# Mutating a nanobody against a calcineurin-like phosphoesterase

The surface covered by the binder is a patchwork of helices and loops on a calcineurin-like phosphoesterase domain-containing protein from Coriobacteriia. The binder is a 126-residue nanobody, numbered sequentially rather than by an antibody scheme. All structures and binding outcomes are computed, and none has experimental support.

Target sequence: MTNYYTSDLHLGHANIIKLCNRPFHTVEEMDHALIDNWNARVHRDDHVYIVGDFSFRSKRPVSDYFDKLAGHKHLIIGNHDGSWMRNFDLEAFFESVDNELMIVDRNRHVIMNHYPLMTFPRKSYLVYGHIHNDKPASYWPVLKTYEHALNASVEVNGYMPVTLDELITNNAMWRSDEA

Starting nanobody: QVQLVESGGGLVQAGGSLRLSCAASGNIFPAYKMGWYRQTPGSQRELVATIQSYKNNFAGNTNYVDSVKGRFTISGDNAKNTVYLQMSSLKPEDTAVYYCNLKNYAGGDVPGGSYWGQGTQVTVSS

Folding the sequences together gives this model.
């Protein structure tokens, strides 16, 4: 049993490809790649924590994506999830649905919120999404100094669900990658 | 675990053109980012251009530093794990060692990391 983290998949959202410079030609190609990458790593008894913005503006029902995704799924609600959640039986697909969630992952405390928080419990990791691969000038100078604040967006993590140790590695590389 | 080999540098007159190549080999994760950086003696490496790939498919999503926009073009060859930097309207201030970079995400058996080539010299004479 392994815990995986991901965020901001934006399944079905064609415009995200251009907005975030994702390496896909079409929304169909993107959705297939995201699902394949998930299923290549996640097994039946594993847990995946989706730190918001699972789907947005899809032409497909969200159940079509969930029926293809392995493992136990946990949703931390993002700003784009509200539109598909209203007509969906969340308990049929998610083991938990929260605005903010704390777990223990191999003796490490992990707090999850869709938004990057400016403060969080000492000795914990924050896992967040929302900003994708962007580094907004208004708060990035502070956020980049928080080594325990980890961006789970697919753009930062190779378009796949990742373990906590992989999050740490990818975030260290992403923080140092300044243009 | 990842090797990058740059080629195509040299001496060129101002206003001229060069095409740099960077061939990548080794344990590369399906989603990765490649780019070109340049460095003059006594300065830090600076970004020139980047391009992203998924399963060696370069979809054309690119990024450039302002000083090279409209003059340099980064592209990829889907079949060869190779990126190119087409440099046009070269200026003496473009003189530098140009380095290829690959950022490989951590996942599964891929340890992740940032990998650099040995560099190729570009010299633009007036």
């Amino acid at each position: 049993m392994t815990n995986y983290y991901t965020s901001d998949l934006h399944l079905g959202h064609a415009n995200i490809i251009k907005l975030c410079n994702r390496p896909f030609h079409t929304v169909e190609e993107m959705d297939h790649a995201l699902i394949d990458n998930w299923n290549a790593r996640v097994h039946r008894d594993d847990h995946v924590y989706i730190v918001g913005d699972f789907s947005f503006r899809s032409k497909r029902p969200v159940s079509d994506y969930f029926d293809k995704l392995a493992g136990h799924k946990h949703l931390i609600i993002g700003n784009h999830d509200g539109s598909w959640m209203r007509n969906f039986d969340l308990e049929a697909f998610f083991e938990s649905v929260d605005n903010e969630l704390m777990i223990v992952d191999r003796n490490r405390h992990v707090i999850m919120n869709h938004y990057p928080l400016m403060t969080f419990p000492r000795k914990s990791y924050l896992v967040y999404g929302h900003i994708h691969n962007d580094k907004p000038a208004s708060y990035w100078p502070v956020l980049k100094t928080y080594e325990h604040a980890l961006n789970a967006s697919v753009e930062v993590n190779g378009y796949m669900p990742v373990t906590l140790d992989e999050l740490i590695t990818n975030n260290a590389m992403w923080r140092s990658d300044e243009a | 675990q990842v090797q990058l080999v740059e080629s195509g540098g040299g001496l060129v007159q101002a206003g001229g053109s060069l095409r740099l190549s960077c061939a990548a080999s080794g344990n590369i994760f399906p989603a990765y980012k490649m780019g070109w950086y340049r460095q003059t003696p006594g300065s830090q490496r600076e970004l020139v251009a980047t391009i992203q790939s998924y399963k060696n498919n370069f979809a054309g999503n690119t990024n450039y530093v302002d000083s090279v926009k409209g003059r340099f073009t980064i592209s990829g060859d889907n079949a060869k794990n190779t990126v190119y930097l087409q440099m046009s309207s070269l200026k003496p201030e473009d003189t530098a060692v140009y380095y290829c970079n690959l950022k490989n995400y951590a996942g599964g058996d891929v340890p992740g990391g940032s990998y650099w080539g040995q560099g190729t010299q570009v010299t633009v004479s007036s």

Initially, the binder's CDR2 lies against target Asn21 to His25, its CDR1 reaches target Gly158, Met160 and Asp177, and its CDR3 spans target Glu155 to Asp177. Each variant is built on the reference, the best design so far, and compared with it.

## 1. Phe29Ser/Lys103Arg/Tyr105Trp

The predicted consequence of Phe29Ser/Lys103Arg/Tyr105Trp is stronger binding. In CDR3, Trp105 gives up tyrosine's hydrogen bond to the backbone of target Glu155, but keeps the packing on Val156, Asn157, Gly158 and Asn170 and extends it to Met173. The binder's Ser29 loses contact with target Met160, and its Arg103 lacks lysine's salt bridge to target Asp177. The larger ring plausibly offsets these losses, although no mutation is tested alone. This variant becomes the reference.

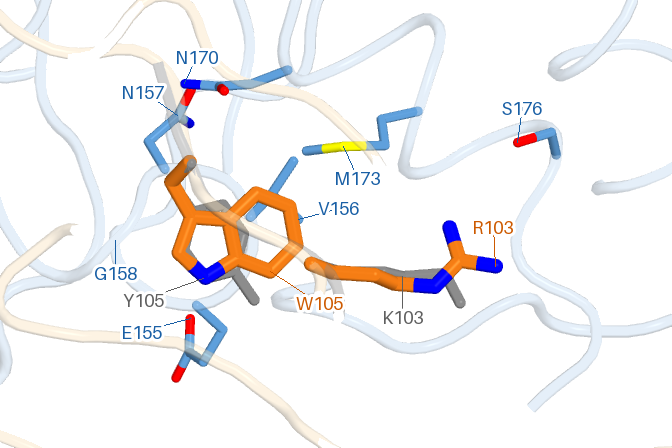
Tyr105Trp and Lys103Arg near target Val156, Asn170 and Met173, with old side chains gray, new ones orange and target residues blue. Throughout, dashed lines are the polar contacts of just the one model drawn; only those that persist from model to model count as bonds in the text.

## 2. Pro30Glu/Gly108Ser

Pro30Glu/Gly108Ser is flagged as looser than the reference in the prediction. The backbone hydrogen bond from CDR3's Gly108 to target Glu166 disappears, and serine only grazes Met160. Neither residue at CDR1 position 30 makes steady contact. The binder's Gly107 gains a backbone hydrogen bond to target Arg41 while its Ala31 leaves target Gly158, suggesting that the loops shift.

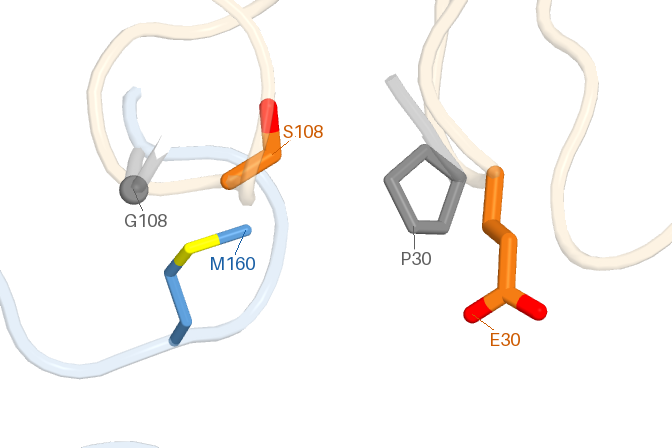
Gly108Ser and Pro30Glu near target Met160, with the old binder laid onto the new pose.

## 3. Pro30Glu/Gly108Ser/Ser114Glu

When Pro30Glu/Gly108Ser/Ser114Glu is introduced, predicted affinity falls. Position 108 again loses its bond to target Glu166, and the binder's Gln52 loses its bond to the backbone of target Asn21. Glu114 in CDR3 merely brushes target Met173, as serine does, and fails to rescue the other two mutations.

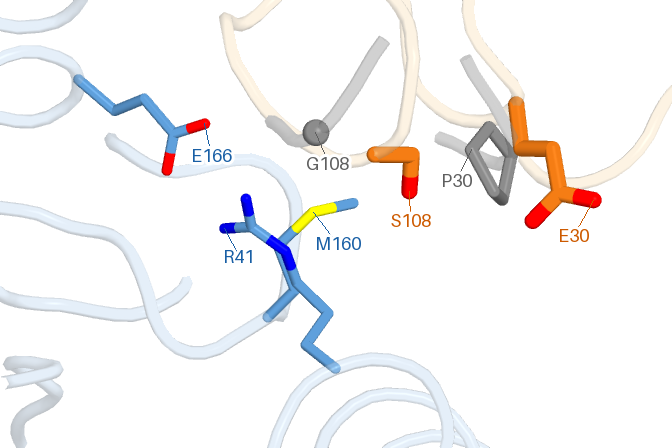
Gly108Ser and Pro30Glu with target Arg41, Met160 and Glu166.

## 4. Gly108Ile/Gly113Ala

The computed consequence of Gly108Ile/Gly113Ala is greatly weakened binding. No reliable pose emerges, so the new contacts are unknown. Both CDR3 glycines lie close to the target, by Glu166 and Met173 respectively, and side chains there may crowd the interface or restrict the backbone.

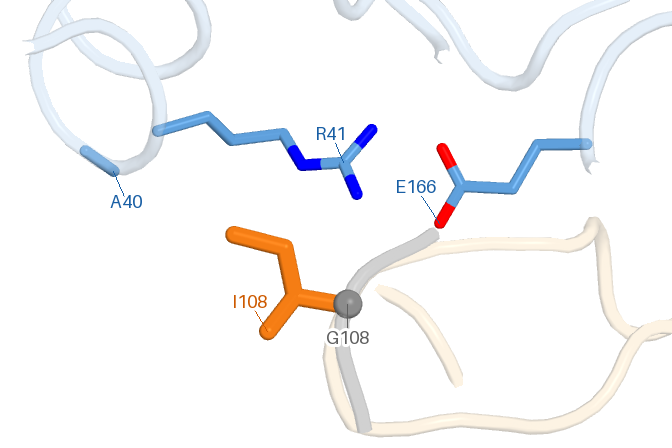
Gly108Ile with target Ala40, Arg41 and Glu166.

## 5. Ala106Phe/Gly107Asp

Ala106Phe/Gly107Asp is predicted to bind far more loosely, and its placement is uncertain. In the reference, CDR3's Ala106 packs against target Glu166 and Thr169, with its backbone hydrogen-bonded to Asn170. A phenyl ring may not fit there, and an aspartate at binder position 107 could repel target Glu166.

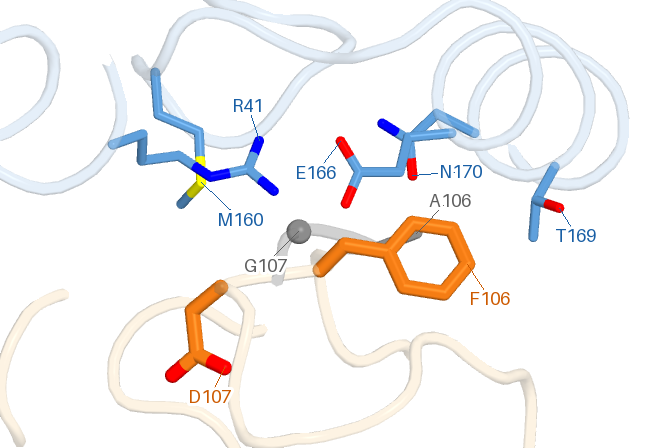
Ala106Phe and Gly107Asp with target Arg41, Glu166, Thr169 and Asn170.

## 6. Tyr54Ser/Gly108Arg

With Tyr54Ser/Gly108Arg, predicted affinity falls sharply and no dependable complex forms. CDR2's Tyr54 ordinarily rests on target Pro23, Phe24 and Ala33 and hydrogen-bonds to Asn37, a span serine is probably too short to cover. The simultaneous loss of the binder's Gly108 prevents assigning the effect to either site.

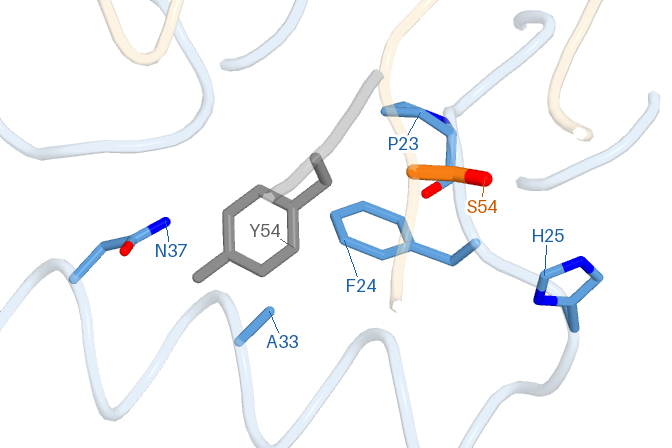
Tyr54Ser, laid onto the earlier pose, with target Pro23, Phe24, Ala33 and Asn37.

## 7. Asn104Glu/Gly107Glu

Asn104Glu/Gly107Glu results in much weaker modelled binding, without a settled pose. Both original CDR3 residues touch the target only lightly, Asn104 at Met173 and Gly107 at Arg41, Met160 and Glu166. Added negative charge near target Glu166, or lost glycine flexibility, could be responsible.

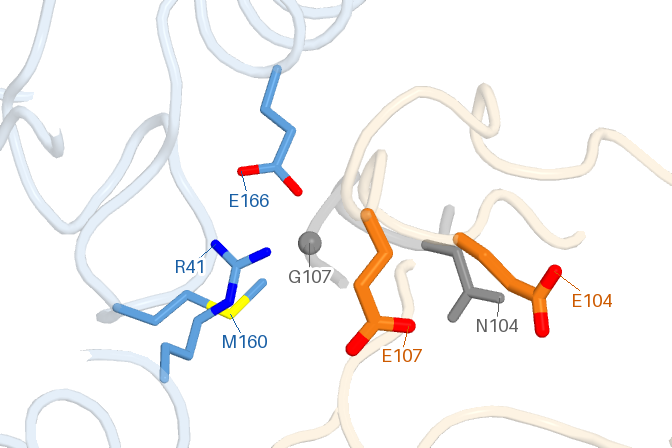
Gly107Glu and Asn104Glu with target Arg41, Met160 and Glu166.

## 8. Ala31Gly/Asn104Asp/Gly108Arg

Ala31Gly/Asn104Asp/Gly108Arg is flagged as far looser in the model, which cannot place it convincingly. The binder loses the methyl group of Ala31, which packs on target Gly158, and gains an acid near target Met173. Arginine at 108 might seem a partner for target Glu166, but neither variant carrying it supports that idea.

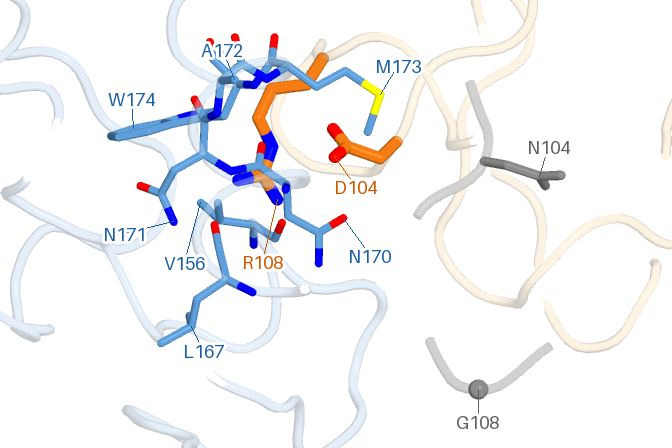
Gly108Arg and Asn104Asp, laid onto the earlier pose, with target Val156, Asn170, Met173 and Trp174.

## 9. Ala106Asn/Pro111His

When Ala106Asn/Pro111His enters CDR3, expected affinity drops steeply and the pose is unresolved. Asparagine, like phenylalanine, may be too large for alanine's place against target Glu166 and Thr169. Pro111 only skims target Thr169, but replacing it could also alter the loop's shape.

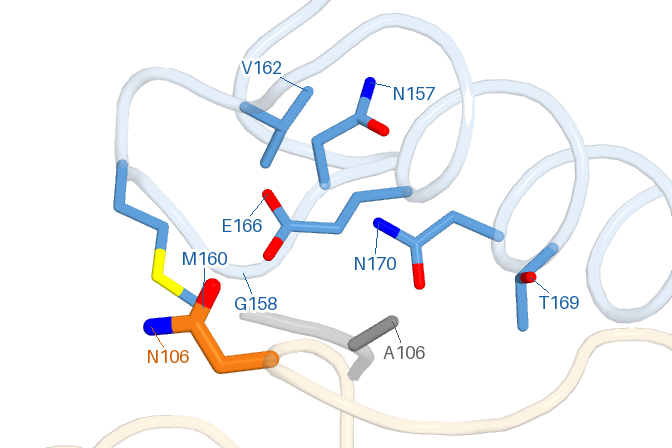
Ala106Asn, laid onto the earlier pose, with target Glu166, Thr169 and Asn170.

## 10. Lys33Arg/Asn104Gln/Ser114Glu

The modelled consequence of Lys33Arg/Asn104Gln/Ser114Glu is strengthened binding. Arg33 in CDR1 preserves the salt bridge to target Asp177, and the binder's Arg103 gains a hydrogen bond to the backbone of target Met173. Gln104 remains peripheral, and Glu114 has no lasting target contact. Better polar pairing around this helix end is a possible explanation, though the contributions cannot be separated. This variant is the new reference.

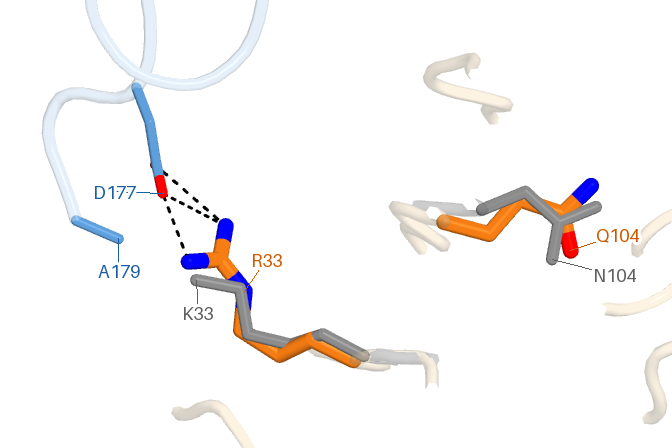
Lys33Arg and Asn104Gln with target Asp177 and Ala179.

## 11. Tyr54Val/Trp105Gln

Tyr54Val/Trp105Gln is predicted to be looser than the reference. Val54 still packs on target Pro23 and Phe24 and reaches Tyr159, but loses Ala33 and the hydrogen bond to Asn37. Gln105 no longer covers target Val156 or Met173. A new hydrogen bond from binder Asn57 to target Glu29 apparently cannot compensate for removing both aromatic rings.

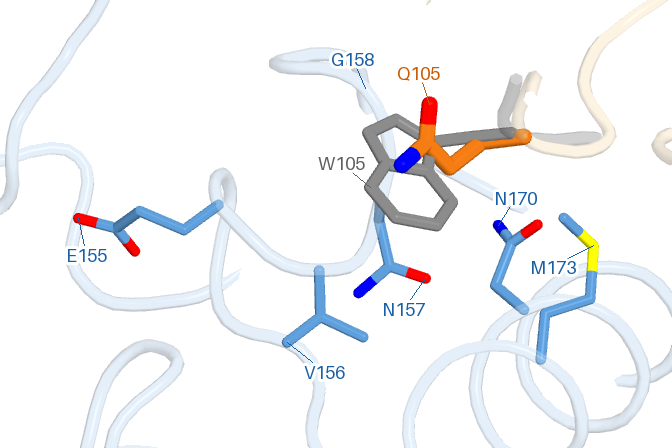
Trp105Gln with target Val156, Asn157, Gly158, Asn170 and Met173.

## 12. Pro30Glu/Gly108Ser/Asp109Gly

With Pro30Glu/Gly108Ser/Asp109Gly, computed affinity falls. Ser108 packs on target Met160 instead of bonding to Glu166, while binder positions 30 and 109 make no steady contact before or after. The binder's Ala31 and Ala59 leave target Gly158 and His25 respectively, suggesting an effect beyond CDR3.

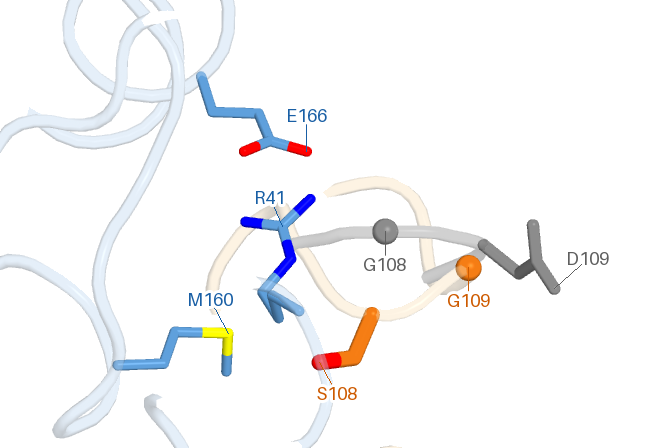
Gly108Ser and Asp109Gly with target Arg41, Met160 and Glu166.

## 13. Pro30Glu/Gln52Glu/Gly108Ser

Pro30Glu/Gln52Glu/Gly108Ser leads to weaker predicted binding. CDR2's Gln52 hydrogen-bonds to the backbone of target Asn21, whereas glutamate, lacking an amide donor, only brushes Asn21 and Pro23. Ser108 again forfeits the bond to target Glu166, so the cost of Gln52Glu itself is unclear.

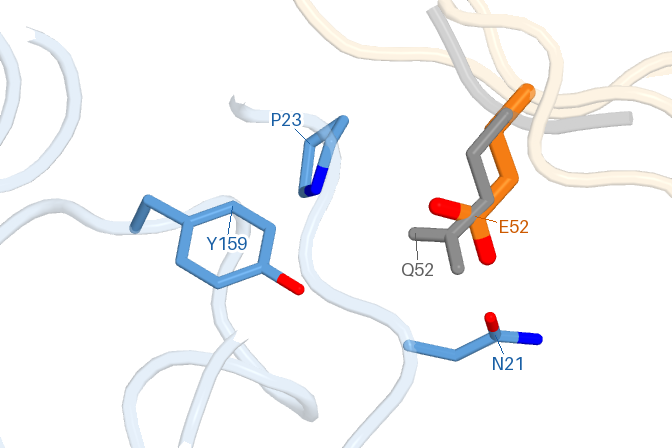
Gln52Glu with target Asn21, Pro23 and Tyr159.

## 14. Gln52Tyr/Tyr54Phe

Gln52Tyr/Tyr54Phe is flagged as much looser in the prediction. Both CDR2 rings pack on target Pro23, and Phe54 also meets Phe24 and Tyr159, but the hydrogen bonds to target Asn21 and Asn37 vanish. The binder's Ala31, Ala59 and Trp105 lose packing too. Hydrophobic contact alone seems insufficient here, perhaps because the polar groups position the loop.

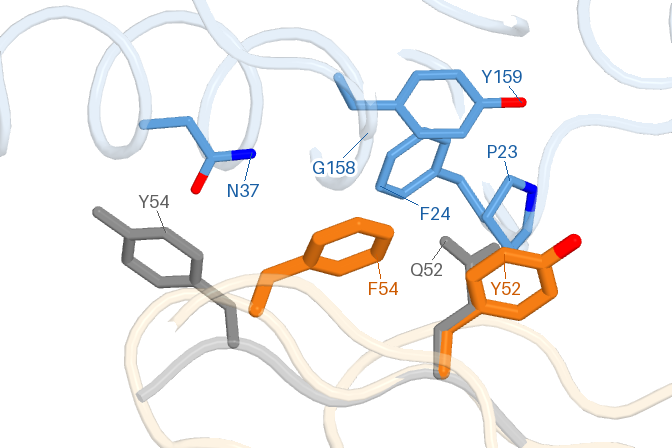
Tyr54Phe and Gln52Tyr with target Pro23, Phe24, Asn37 and Tyr159, the old binder laid onto the new pose.

## 15. Ala31Arg/Gly108Ala/Gly113Asp

When Ala31Arg/Gly108Ala/Gly113Asp is introduced, predicted affinity falls greatly, leaving no trustworthy pose. A long arginine replaces the small CDR1 residue against target Gly158, and the CDR3 glycines by target Glu166 and Met173 acquire side chains. Crowding or backbone strain at any of these sites is plausible.

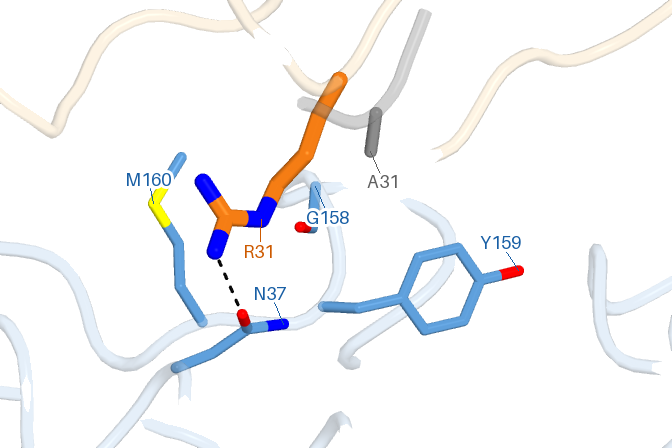
Ala31Arg with target Asn37, Gly158, Tyr159 and Met160.

## 16. Pro30Glu/Asp109Gly

The predicted consequence of Pro30Glu/Asp109Gly is stronger binding. Glu30 now packs on target Met160, while Gly109, like the aspartate, stays clear of the target. The binder's Tyr32 and Arg103 gain packing on target Met173, and its Tyr54 trades target Ala33 for Tyr159, although binder Ala31 and Leu47 lose their contacts. This variant differs from variant 12 only in keeping Gly108, which isolates Gly108Ser as unfavorable in this background. It becomes the reference.

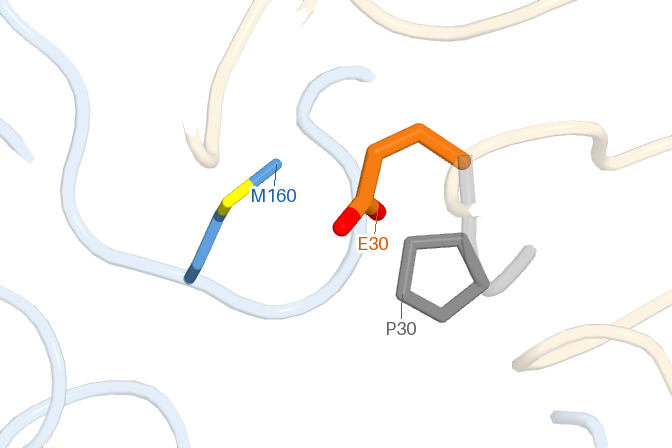
Pro30Glu beside target Met160, with the old binder laid onto the new pose.

## What the target wants from a binder

The best design is variant 16, which carries the mutations of variants 1 and 10 as well as its own. It is predicted to bind far better than the start, with a confidently modelled interface.

Final nanobody: QVQLVESGGGLVQAGGSLRLSCAASGNISEAYRMGWYRQTPGSQRELVATIQSYKNNFAGNTNYVDSVKGRFTISGDNAKNTVYLQMSSLKPEDTAVYYCNLRQWAGGGVPGGEYWGQGTQVTVSS

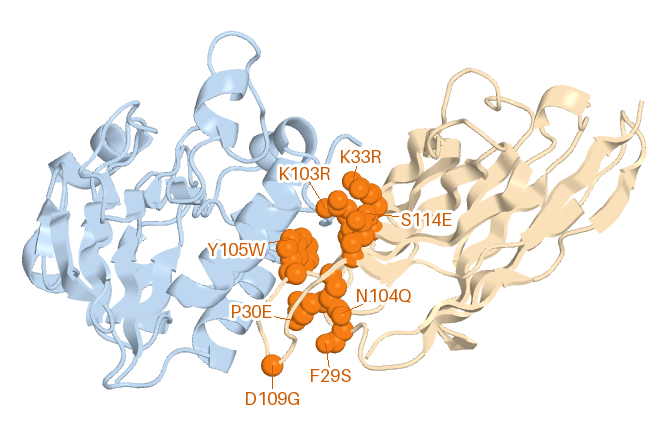
The final complex, with the target pale blue, the binder pale orange and side chains that differ from the start as orange spheres.

The predictions favor two aromatic anchors on the binder. Tyr54 combines a ring against target Pro23, Phe24 and Tyr159 with a hydrogen bond to Asn37, and Trp105 covers target Asn157 to Tyr159 and Asn170. Around them, the binder's Gln52 offers an amide to the backbone of target Asn21, its Arg33 a positive charge to target Asp177, and its Arg103 a hydrogen bond to the backbone of target Met173. Binder Glu30 and Tyr32 add packing on target Met160 and Met173 respectively.

Near target Glu166, Thr169 and Asn170, the predictions favor small binder residues: alanine at 106 and glycine at 107 and 108. The evidence is clearest for Gly108, even though its bond to target Glu166 is not among the final contacts. Most other preferences rest on combined mutations, but they argue against enlarging this stretch of CDR3, placing acids at 107, or exchanging the hydrogen-bonding side chains of CDR2 for hydrophobic bulk.